The target is a putative VRR-NUC domain-containing protein from a viral metagenome: MRGEAVNEAEFTTLVIEMAKTFGWLVHHQRPGRMADGRWRSSIQGHKGFPDLVLVHPQKYKLYFVELKSETGKLSTEQEYWRDAICVSLPYRWAIWRPSDLDEIEEVLRNG

The starting nanobody, numbered sequentially along its chain, is: QVQLQESGGGLVQAGGSLRLSCAASGNISVRSDMGWYRQAPGKEREFVAAIYRAGSTDYADSVKGRFTISRDNAKNTVYLQMNSLKPEDTAVYYCASLVSPYWGQGTQVTVSS

Predicted complex (target, then binder):
């Protein structure tokens, strides 16, 4: 593993490419450039939705994943989404950080 | 397959305390993000507490101020200290990795009036 210098954007890219390699469909919502030139999430609904949705169509697995730096914390909105998802779909919400990369690979490989 | 083993449950009077333990195997490091869930009879499983890699913690509103999550990295073990227990805390308690989808069989906590 490259160690602690991996920034969140590099980590995000690595996770997405690994997931695709192991056969997962990946949805990643990114900020869009608005007509006024600012970068904003173009969403309708509640803030704090997880960064990724991963679906493996052959293994029938689904994850909602927050991606964080080593010290990143959940926002209040992200905590609300975690709690709601965990009640409705136990074991379908995860939080991943660069230091988890070996475990992440195992999850994605074994489904 | 099971890489998390919960223990420490039992029968306790309201107002009492219990400490739950969760021993993780070498494949799961408790230095990563870890949590506790519970499921009462006839109810959905719910989030109880989390401890994150940097040491911050998070709690469900129903347990804040009464429960404390902690860990011992040398023993690869996560703990849930439960104080001021109420009958409503009666449930099977499950330790979980928030990184990997592994969980144990749980440990029963029963709080009598």
């Amino acid at each position: 593993m490259r160690g602690e210098a991996v920034n969140e954007a590099e980590f995000t890219t690595l996770v997405i490419e690994m997931a695709k390699t192991f056969g997962w469909l990946v949805h990643h919502q990114r900020p869009g450039r608005m007509a006024d030139g600012r970068w904003r999430s173009s969403i309708q609904g509640h803030k704090g939705f997880p960064d990724l949705v991963l679906v493996h169509p052959q293994k029938y697995k689904l994850y909602f994943v927050e991606l964080k730096s080593e010290t990143g914390k959940l926002s209040t909105e992200q905590e609300y989404w975690r709690d709601a998802i965990c009640v409705s779909l136990p074991y379908r919400w995860a939080i991943w950080r660069p230091s988890d990369l070996d475990e992440i690979e195992e999850v994605l490989r074994n489904g | 397959q099971v890489q998390l083993q919960e223990s420490g449950g039992g029968l306790v009077q309201a107002g009492g305390s219990l400490r739950l333990s969760c021993a993780a195997s070498g494949n799961i490091s408790v230095r990563s993000d870890m949590g506790w869930y519970r499921q009462a009879p006839g109810k959905e499983r719910e989030f109880v507490a989390a401890i994150y890699r940097a040491g911050s913690t998070d709690y469900a509103d129903s347990v804040k101020g009464r429960f404390t999550i902690s860990r011992d990295n040398a023993k690869n073990t996560v703990y849930l200290q439960m104080n001021s227990l109420k009958p409503e805390d009666t449930a099977v308690y499950y330790c979980a990795s928030l990184v990997s989808p592994y969980w144990g069989q749980g440990t029963q906590v029963t709080v009598s009036s």

Every structure described here, and every gain, loss or lack of change in affinity, is computed rather than measured.

## Design 1: S56->Y

With S56->Y in CDR2, predicted affinity increases. The serine only grazes target K73, whereas the tyrosine rests against it. An aromatic ring suits the long hydrocarbon stem of lysine, which may explain the gain. This design becomes the current lead.

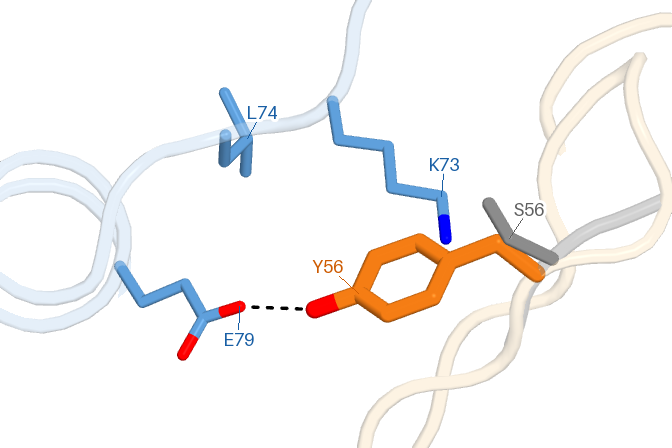
S56->Y near target K73, L74 and E79, with the old side chain in gray, the new one in orange and target residues in blue. These views use one predicted model apiece and draw its polar contacts as dashes; some don't hold up in repeat predictions, and the text doesn't count them.

## Design 2: R53->E/D58->A

The CDR2 pair R53->E/D58->A sharply lowers predicted affinity. In the current lead, R53 forms salt bridges with target E70 and D100, and D58 forms one with target R82. The variant cannot be placed reliably. Glutamate would face acidic neighbors and alanine cannot pair with a charge, so either substitution could be responsible.

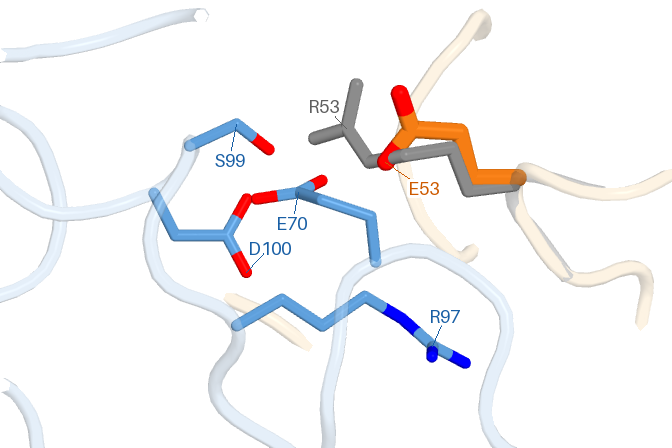
R53->E laid onto the earlier pose, with target E70, R97, S99 and D100.

## Design 3: L98->I

Predicted affinity decreases steeply with L98->I in CDR3. The backbone of L98 hydrogen-bonds to that of target I95, on a strand, but the isoleucine variant has no dependable binding mode. Branching nearer the backbone may fit less well here, although the contacts do not explain so large a loss.

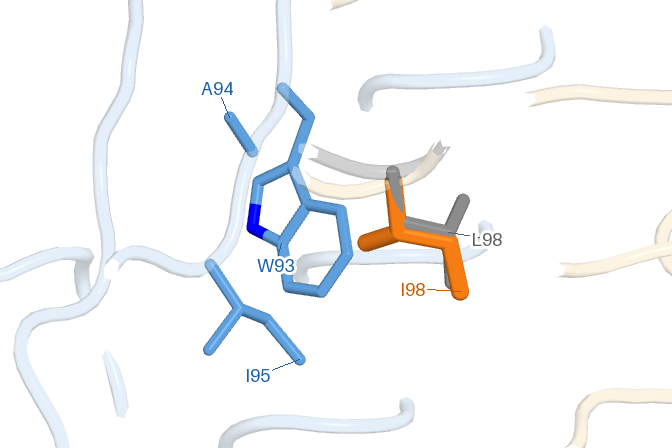
L98->I beside target W93, A94 and I95.

## Design 4: R53->N

R53->N gives a lower predicted affinity. Asparagine hydrogen-bonds to target E70 and R97, but gives up the arginine's salt bridges to E70 and D100 and its hydrogen bond to target S99. A short, neutral side chain apparently cannot replace a long, positive one between these acidic residues.

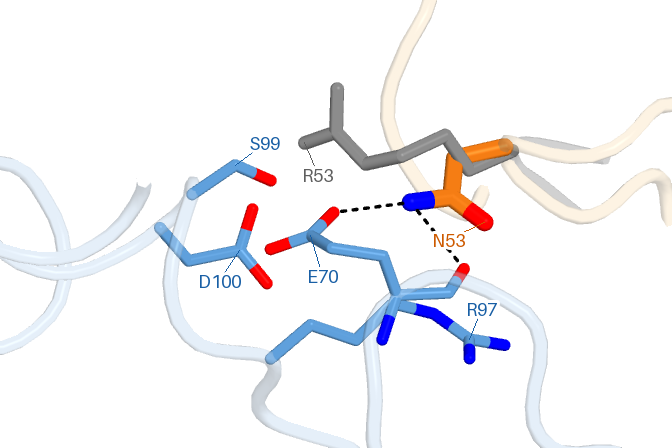
R53->N among target E70, R97, S99 and D100.

## Design 5: D33->K

After D33->K in CDR1, predicted affinity is much lower. The aspartate lies against target I95 and forms a salt bridge with target R97. No trustworthy complex emerges with lysine, which probably turns that attraction into repulsion.

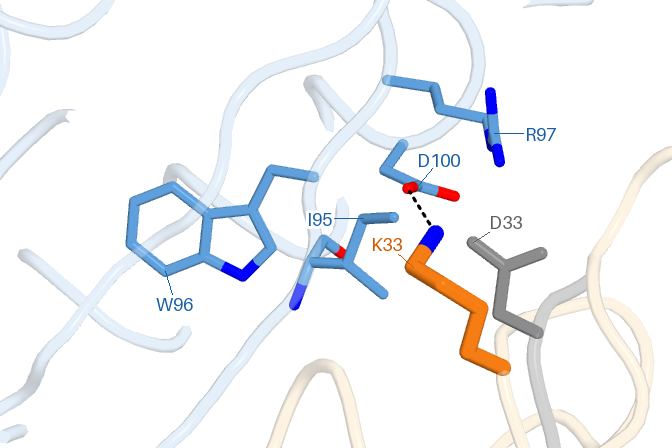
D33->K near target I95, W96, R97 and D100.

## Design 6: V99->H

The CDR3 substitution V99->H brings a large decrease in predicted affinity. Valine makes a backbone hydrogen bond to target W96 and nestles among target W96, D100 and E103. With histidine the pose is uncertain, perhaps because a larger, polar ring does not fit this space.

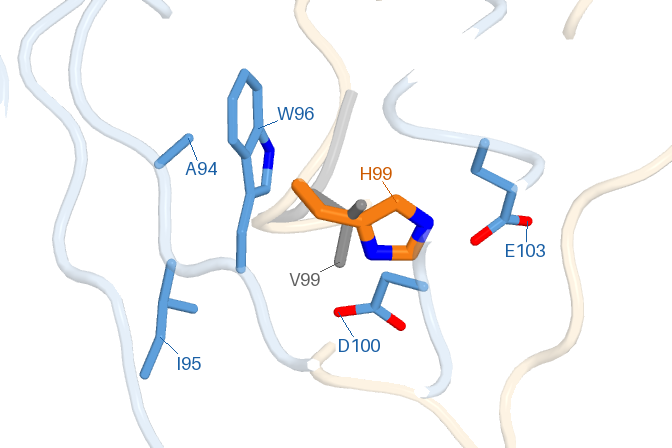
V99->H with target I95, W96, D100 and E103.

## Design 7: D33->Y

Predicted affinity falls a long way with D33->Y, and the model cannot settle on a complex. Tyrosine is neutral, so charge reversal is not needed to do damage here. Like lysine, it is larger than aspartate and cannot form the salt bridge to target R97, suggesting that this position needs a small acid.

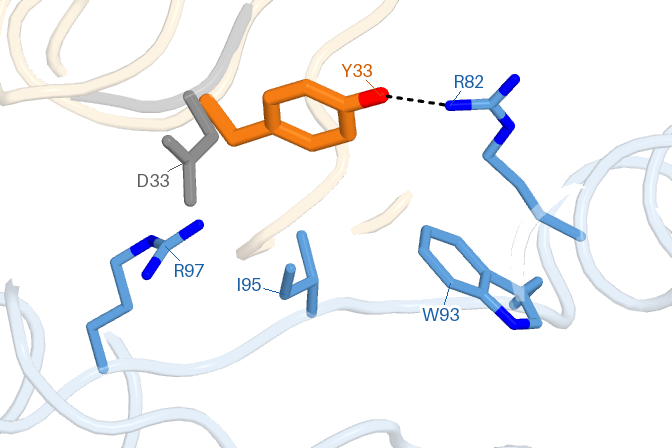
D33->Y near target R82, W93, I95 and R97.

## Design 8: Y56->R

For Y56->R, predicted affinity decreases. Arginine still lies against target K73, as the tyrosine does, but brings a positive charge close to target R97. A neutral ring seems the better partner for this basic patch.

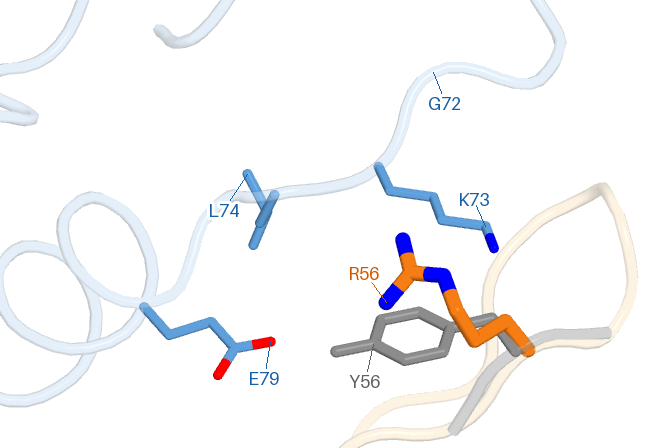
Y56->R beside target G72, K73, L74 and E79.

## Design 9: S100->A

S100->A in CDR3 leaves predicted affinity essentially unchanged. Alanine stays in contact with target E103 but loses the serine's hydrogen bond to it. That bond appears to add little, as is common when water can take its place. The current lead keeps serine.

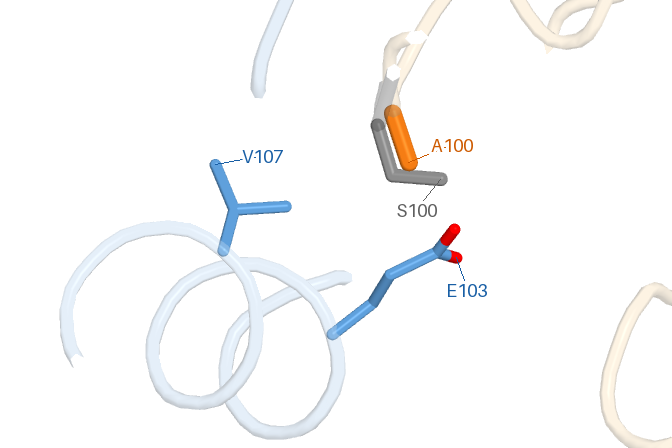
S100->A next to target E103 and V107.

## Design 10: R53->K/A96->P/L98->V

Combining R53->K/A96->P/L98->V makes predicted affinity far lower, and the binding mode becomes unclear. Lysine keeps the charge that pairs with target E70 and D100, but has less reach. Proline constrains the backbone where binder A96 meets target Y91, and valine shortens the residue opposite target I95. Their effects cannot be separated.

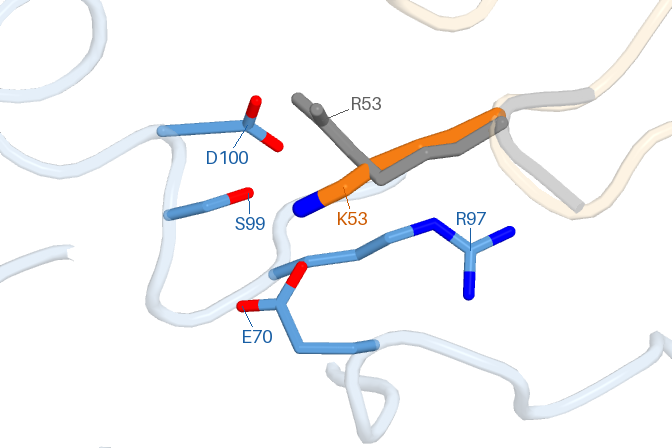
R53->K overlaid on the earlier pose, with target E70, R97, S99 and D100.

## Design 11: D33->K/Y52->S/D58->E

Predicted affinity decreases greatly with D33->K/Y52->S/D58->E, and no reliable pose is found. Serine removes a CDR2 ring that touches target L74 and I95 and hydrogen-bonds to target R82, while glutamate lengthens the acid paired with R82. Since D33->K alone causes a large loss, little can be learned about the other substitutions.

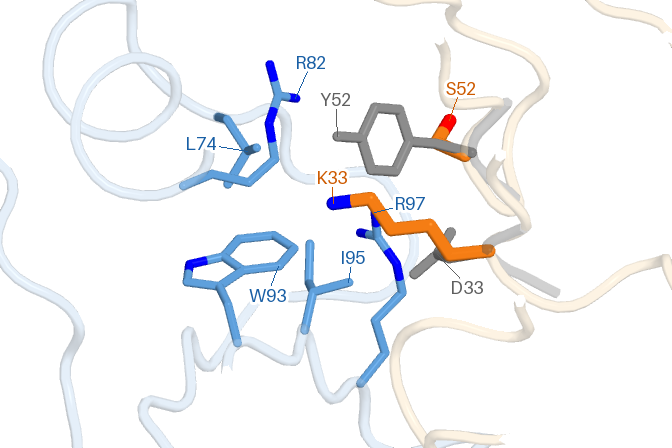
D33->K/Y52->S laid onto the earlier pose, with target L74, R82, W93, I95 and R97.

## Design 12: S29->K/Y56->S/L98->W

With S29->K/Y56->S/L98->W, predicted affinity is higher. Tryptophan keeps the backbone hydrogen bond to target I95 and adds side-chain contact with target R82, W93 and I95. In CDR1, K29 just brushes target E103, while the restored S56 loses most of the contact with target K73.

Elsewhere, binder S32 gains a hydrogen bond to target D100, framework Y37 and F47 engage target D83, and framework R45 loses its hydrogen bond to target Y91. The broad tryptophan ring is a plausible source of the gain, but is not tested alone. All three substitutions pass into the current lead.

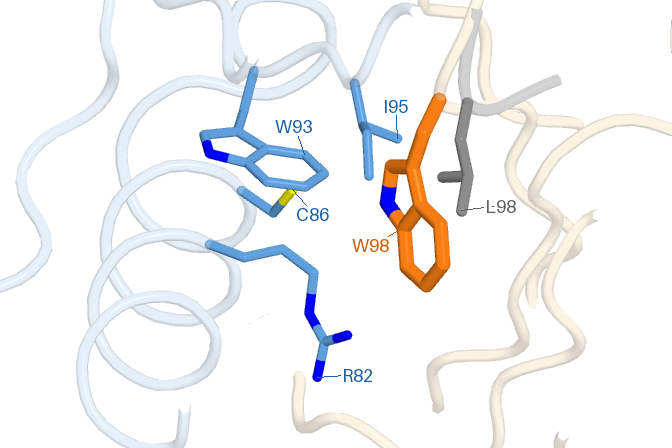
L98->W among target R82, C86, W93 and I95.

## Design 13: R31->T/D33->Q/V99->Y

R31->T/D33->Q/V99->Y sends predicted affinity sharply down, leaving no convincing complex. R31, in CDR1, makes only glancing contact with target S99. The likelier problems are glutamine, which lacks the charge to pair with target R97, and tyrosine, which may crowd target W96 and D100, but neither is isolated.

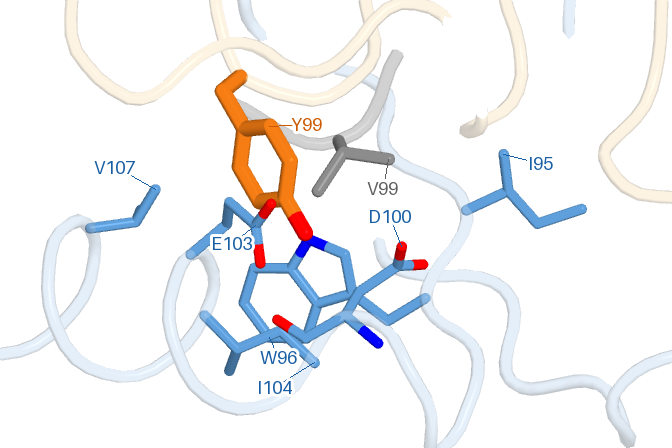
V99->Y superimposed on the earlier pose, with target I95, W96, D100, E103 and V107.

## Design 14: P101->G

Predicted affinity is lower for P101->G in CDR3. The proline ring sits against target Y63, Y91, W93 and A94, whereas glycine retains only a faint contact with Y91. The loss probably reflects both a vacated hydrophobic patch and a more flexible loop.

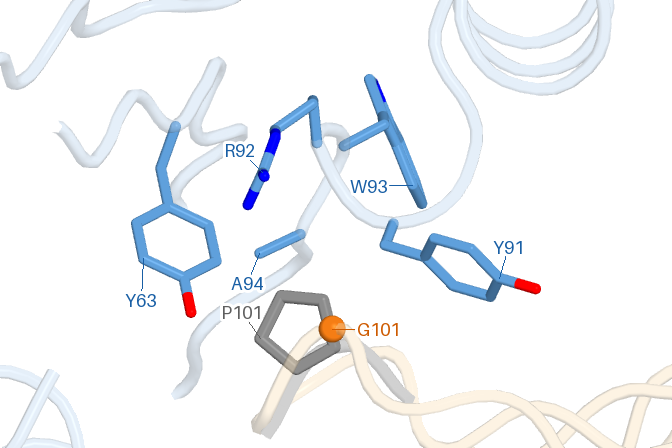
P101->G beside target Y63, Y91, W93 and A94.

## Design 15: Y52->L/A54->I

The CDR2 substitutions Y52->L/A54->I decrease predicted affinity. Leucine loses the tyrosine's hydrogen bond to target R82 and only skims target K73 and R97. Isoleucine meets target T71 more fully than alanine does, yet together these nonpolar side chains seem poorly matched to a largely polar surface.

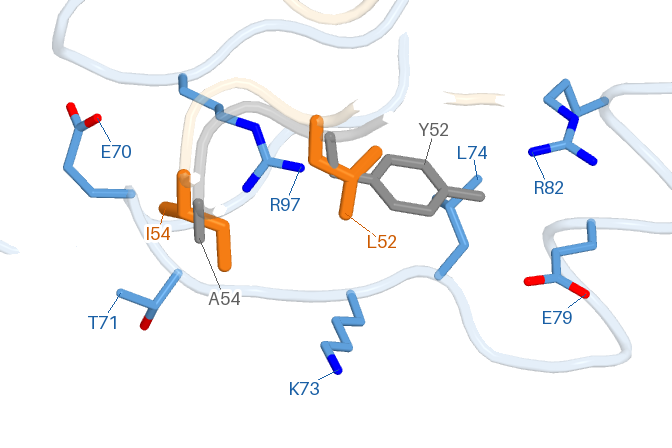
Y52->L/A54->I near target E70, T71, K73, R82 and R97.

## Design 16: W98->I/P101->A

A large drop in predicted affinity follows W98->I/P101->A. I98 keeps the backbone hydrogen bond to target I95 and touches target W93, A94 and I95, but does not reach target R82. A101 holds on to target Y63 and Y91 while losing W93 and A94, and binder Y37 and F47 let go of target D83. Shrinking both side chains probably loosens the fit, even though the backbone pairing survives.

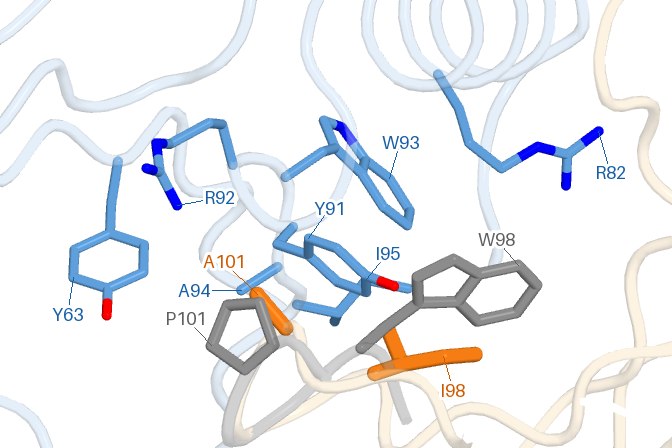
W98->I/P101->A with target Y63, R82, Y91, W93, A94 and I95.

## Design 17: S32->R/V99->Y

For S32->R/V99->Y, predicted affinity is far lower, and the nanobody's position is poorly defined. Arginine replaces a small hydrogen-bond partner of target D100, and tyrosine adds bulk beside target W96 and D100. Either could cause crowding, though the result agrees with the earlier losses when binder position 99 carries a ring.

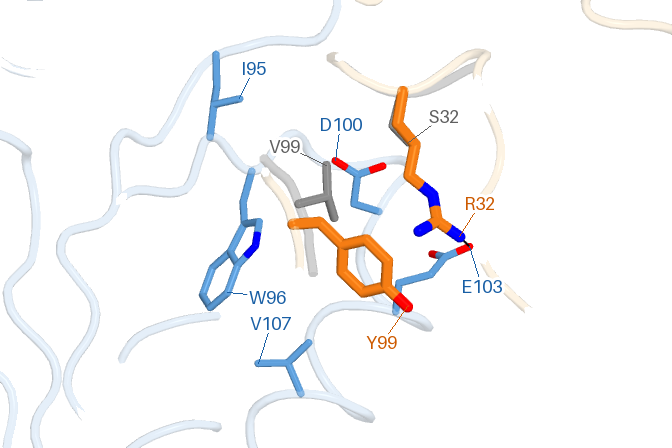
S32->R/V99->Y laid onto the earlier pose, with target I95, W96, D100, E103 and V107.

## Design 18: Y52->R/S100->I

Predicted affinity increases with Y52->R/S100->I. Where serine hardly reaches target V107, isoleucine lies against both V107 and E103 on the target helix. Arginine trades the hydrogen bond to target R82 for contact with target K73, despite the nearby positive charges of K73 and R97. Binder V99 and framework W103 also gain contact with target E103 and P90, respectively.

Better hydrophobic contact at position 100 is an appealing explanation, but the credit belongs to the pair. Both substitutions join the current lead.

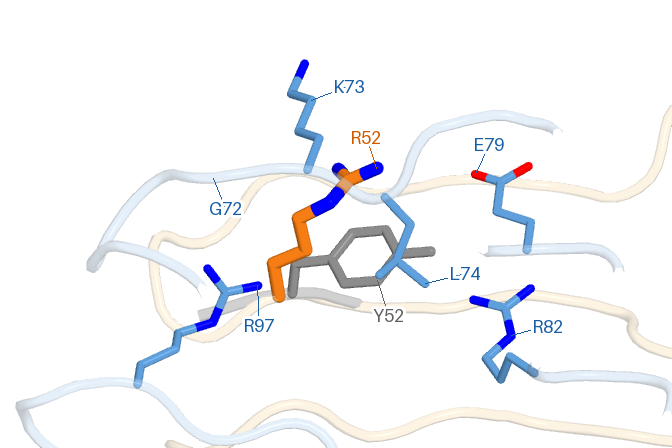
Y52->R near target K73, L74, E79, R82 and R97.

## Design 19: R52->Y/W98->F/P101->G

R52->Y/W98->F/P101->G decreases predicted affinity substantially. Tyrosine recovers its hydrogen bond to target R82. Phenylalanine keeps the backbone bond to target I95 and contact with target W93, but falls short of R82, while glycine largely abandons target Y63, Y91 and A94. Binder R31 and S32 also lose their links to target E103 and D100. P101->G is unfavorable alone and probably contributes, but the other shares are unknown.

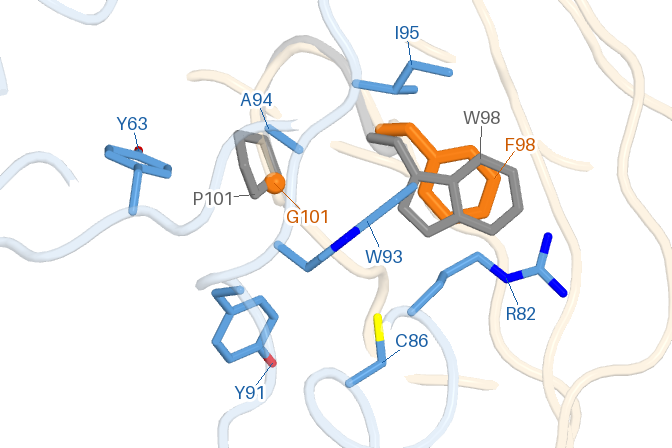
W98->F/P101->G among target Y63, R82, Y91, W93, A94 and I95.

## What the predictions favor

Design 18 is the best overall, with a much higher predicted affinity than the start and a confidently modelled interface. It carries S29->K/Y52->R/L98->W/S100->I.

Its sequence is: QVQLQESGGGLVQAGGSLRLSCAASGNIKVRSDMGWYRQAPGKEREFVAAIRRAGSTDYADSVKGRFTISRDNAKNTVYLQMNSLKPEDTAVYYCASWVIPYWGQGTQVTVSS

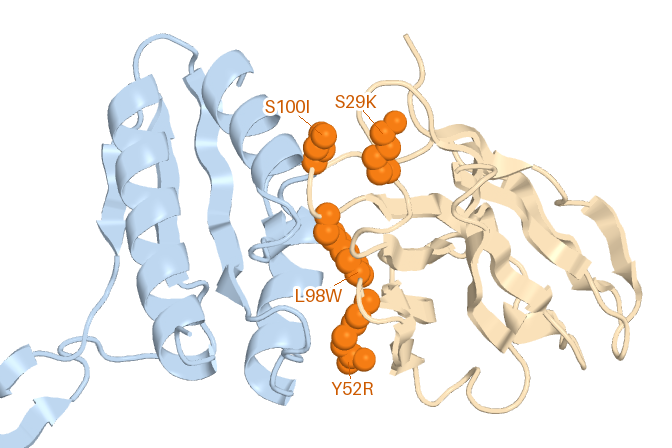
The final complex, with the target in pale blue, the binder in pale orange and side chains that differ from the start as orange spheres.

The predictions favor a CDR3 whose backbone pairs with target I95 and W96, flanked by well-fitted hydrophobic side chains. In the best design, a large aromatic at binder position 98 spans target R82 and W93, a compact valine at 99 sits beside target W96, and isoleucine at 100 covers target E103 and V107. Proline at 101 fills the patch around target Y63, Y91 and A94. Support for W98 and I100 comes only from combined substitutions.

Around this core, the favored charges are a small acid at binder position 33, facing target R97, and arginine at 53, near target E70 and D100. Binder N27, R31 and S32 add polar links to target E106, E103 and D100, respectively, while the framework aromatics Y37, F47 and W103 cover the surface from target R82 to Y91. Tyrosine at binder position 56 helps in the starting background, although the best design does without it.

The predictions argue against replacing binder D33 or R53, putting a ring at 99, using isoleucine or valine at 98, or trimming P101. Nearby like charges need judging case by case: arginine is unfavorable relative to tyrosine at binder position 56, yet the best design accommodates it at 52.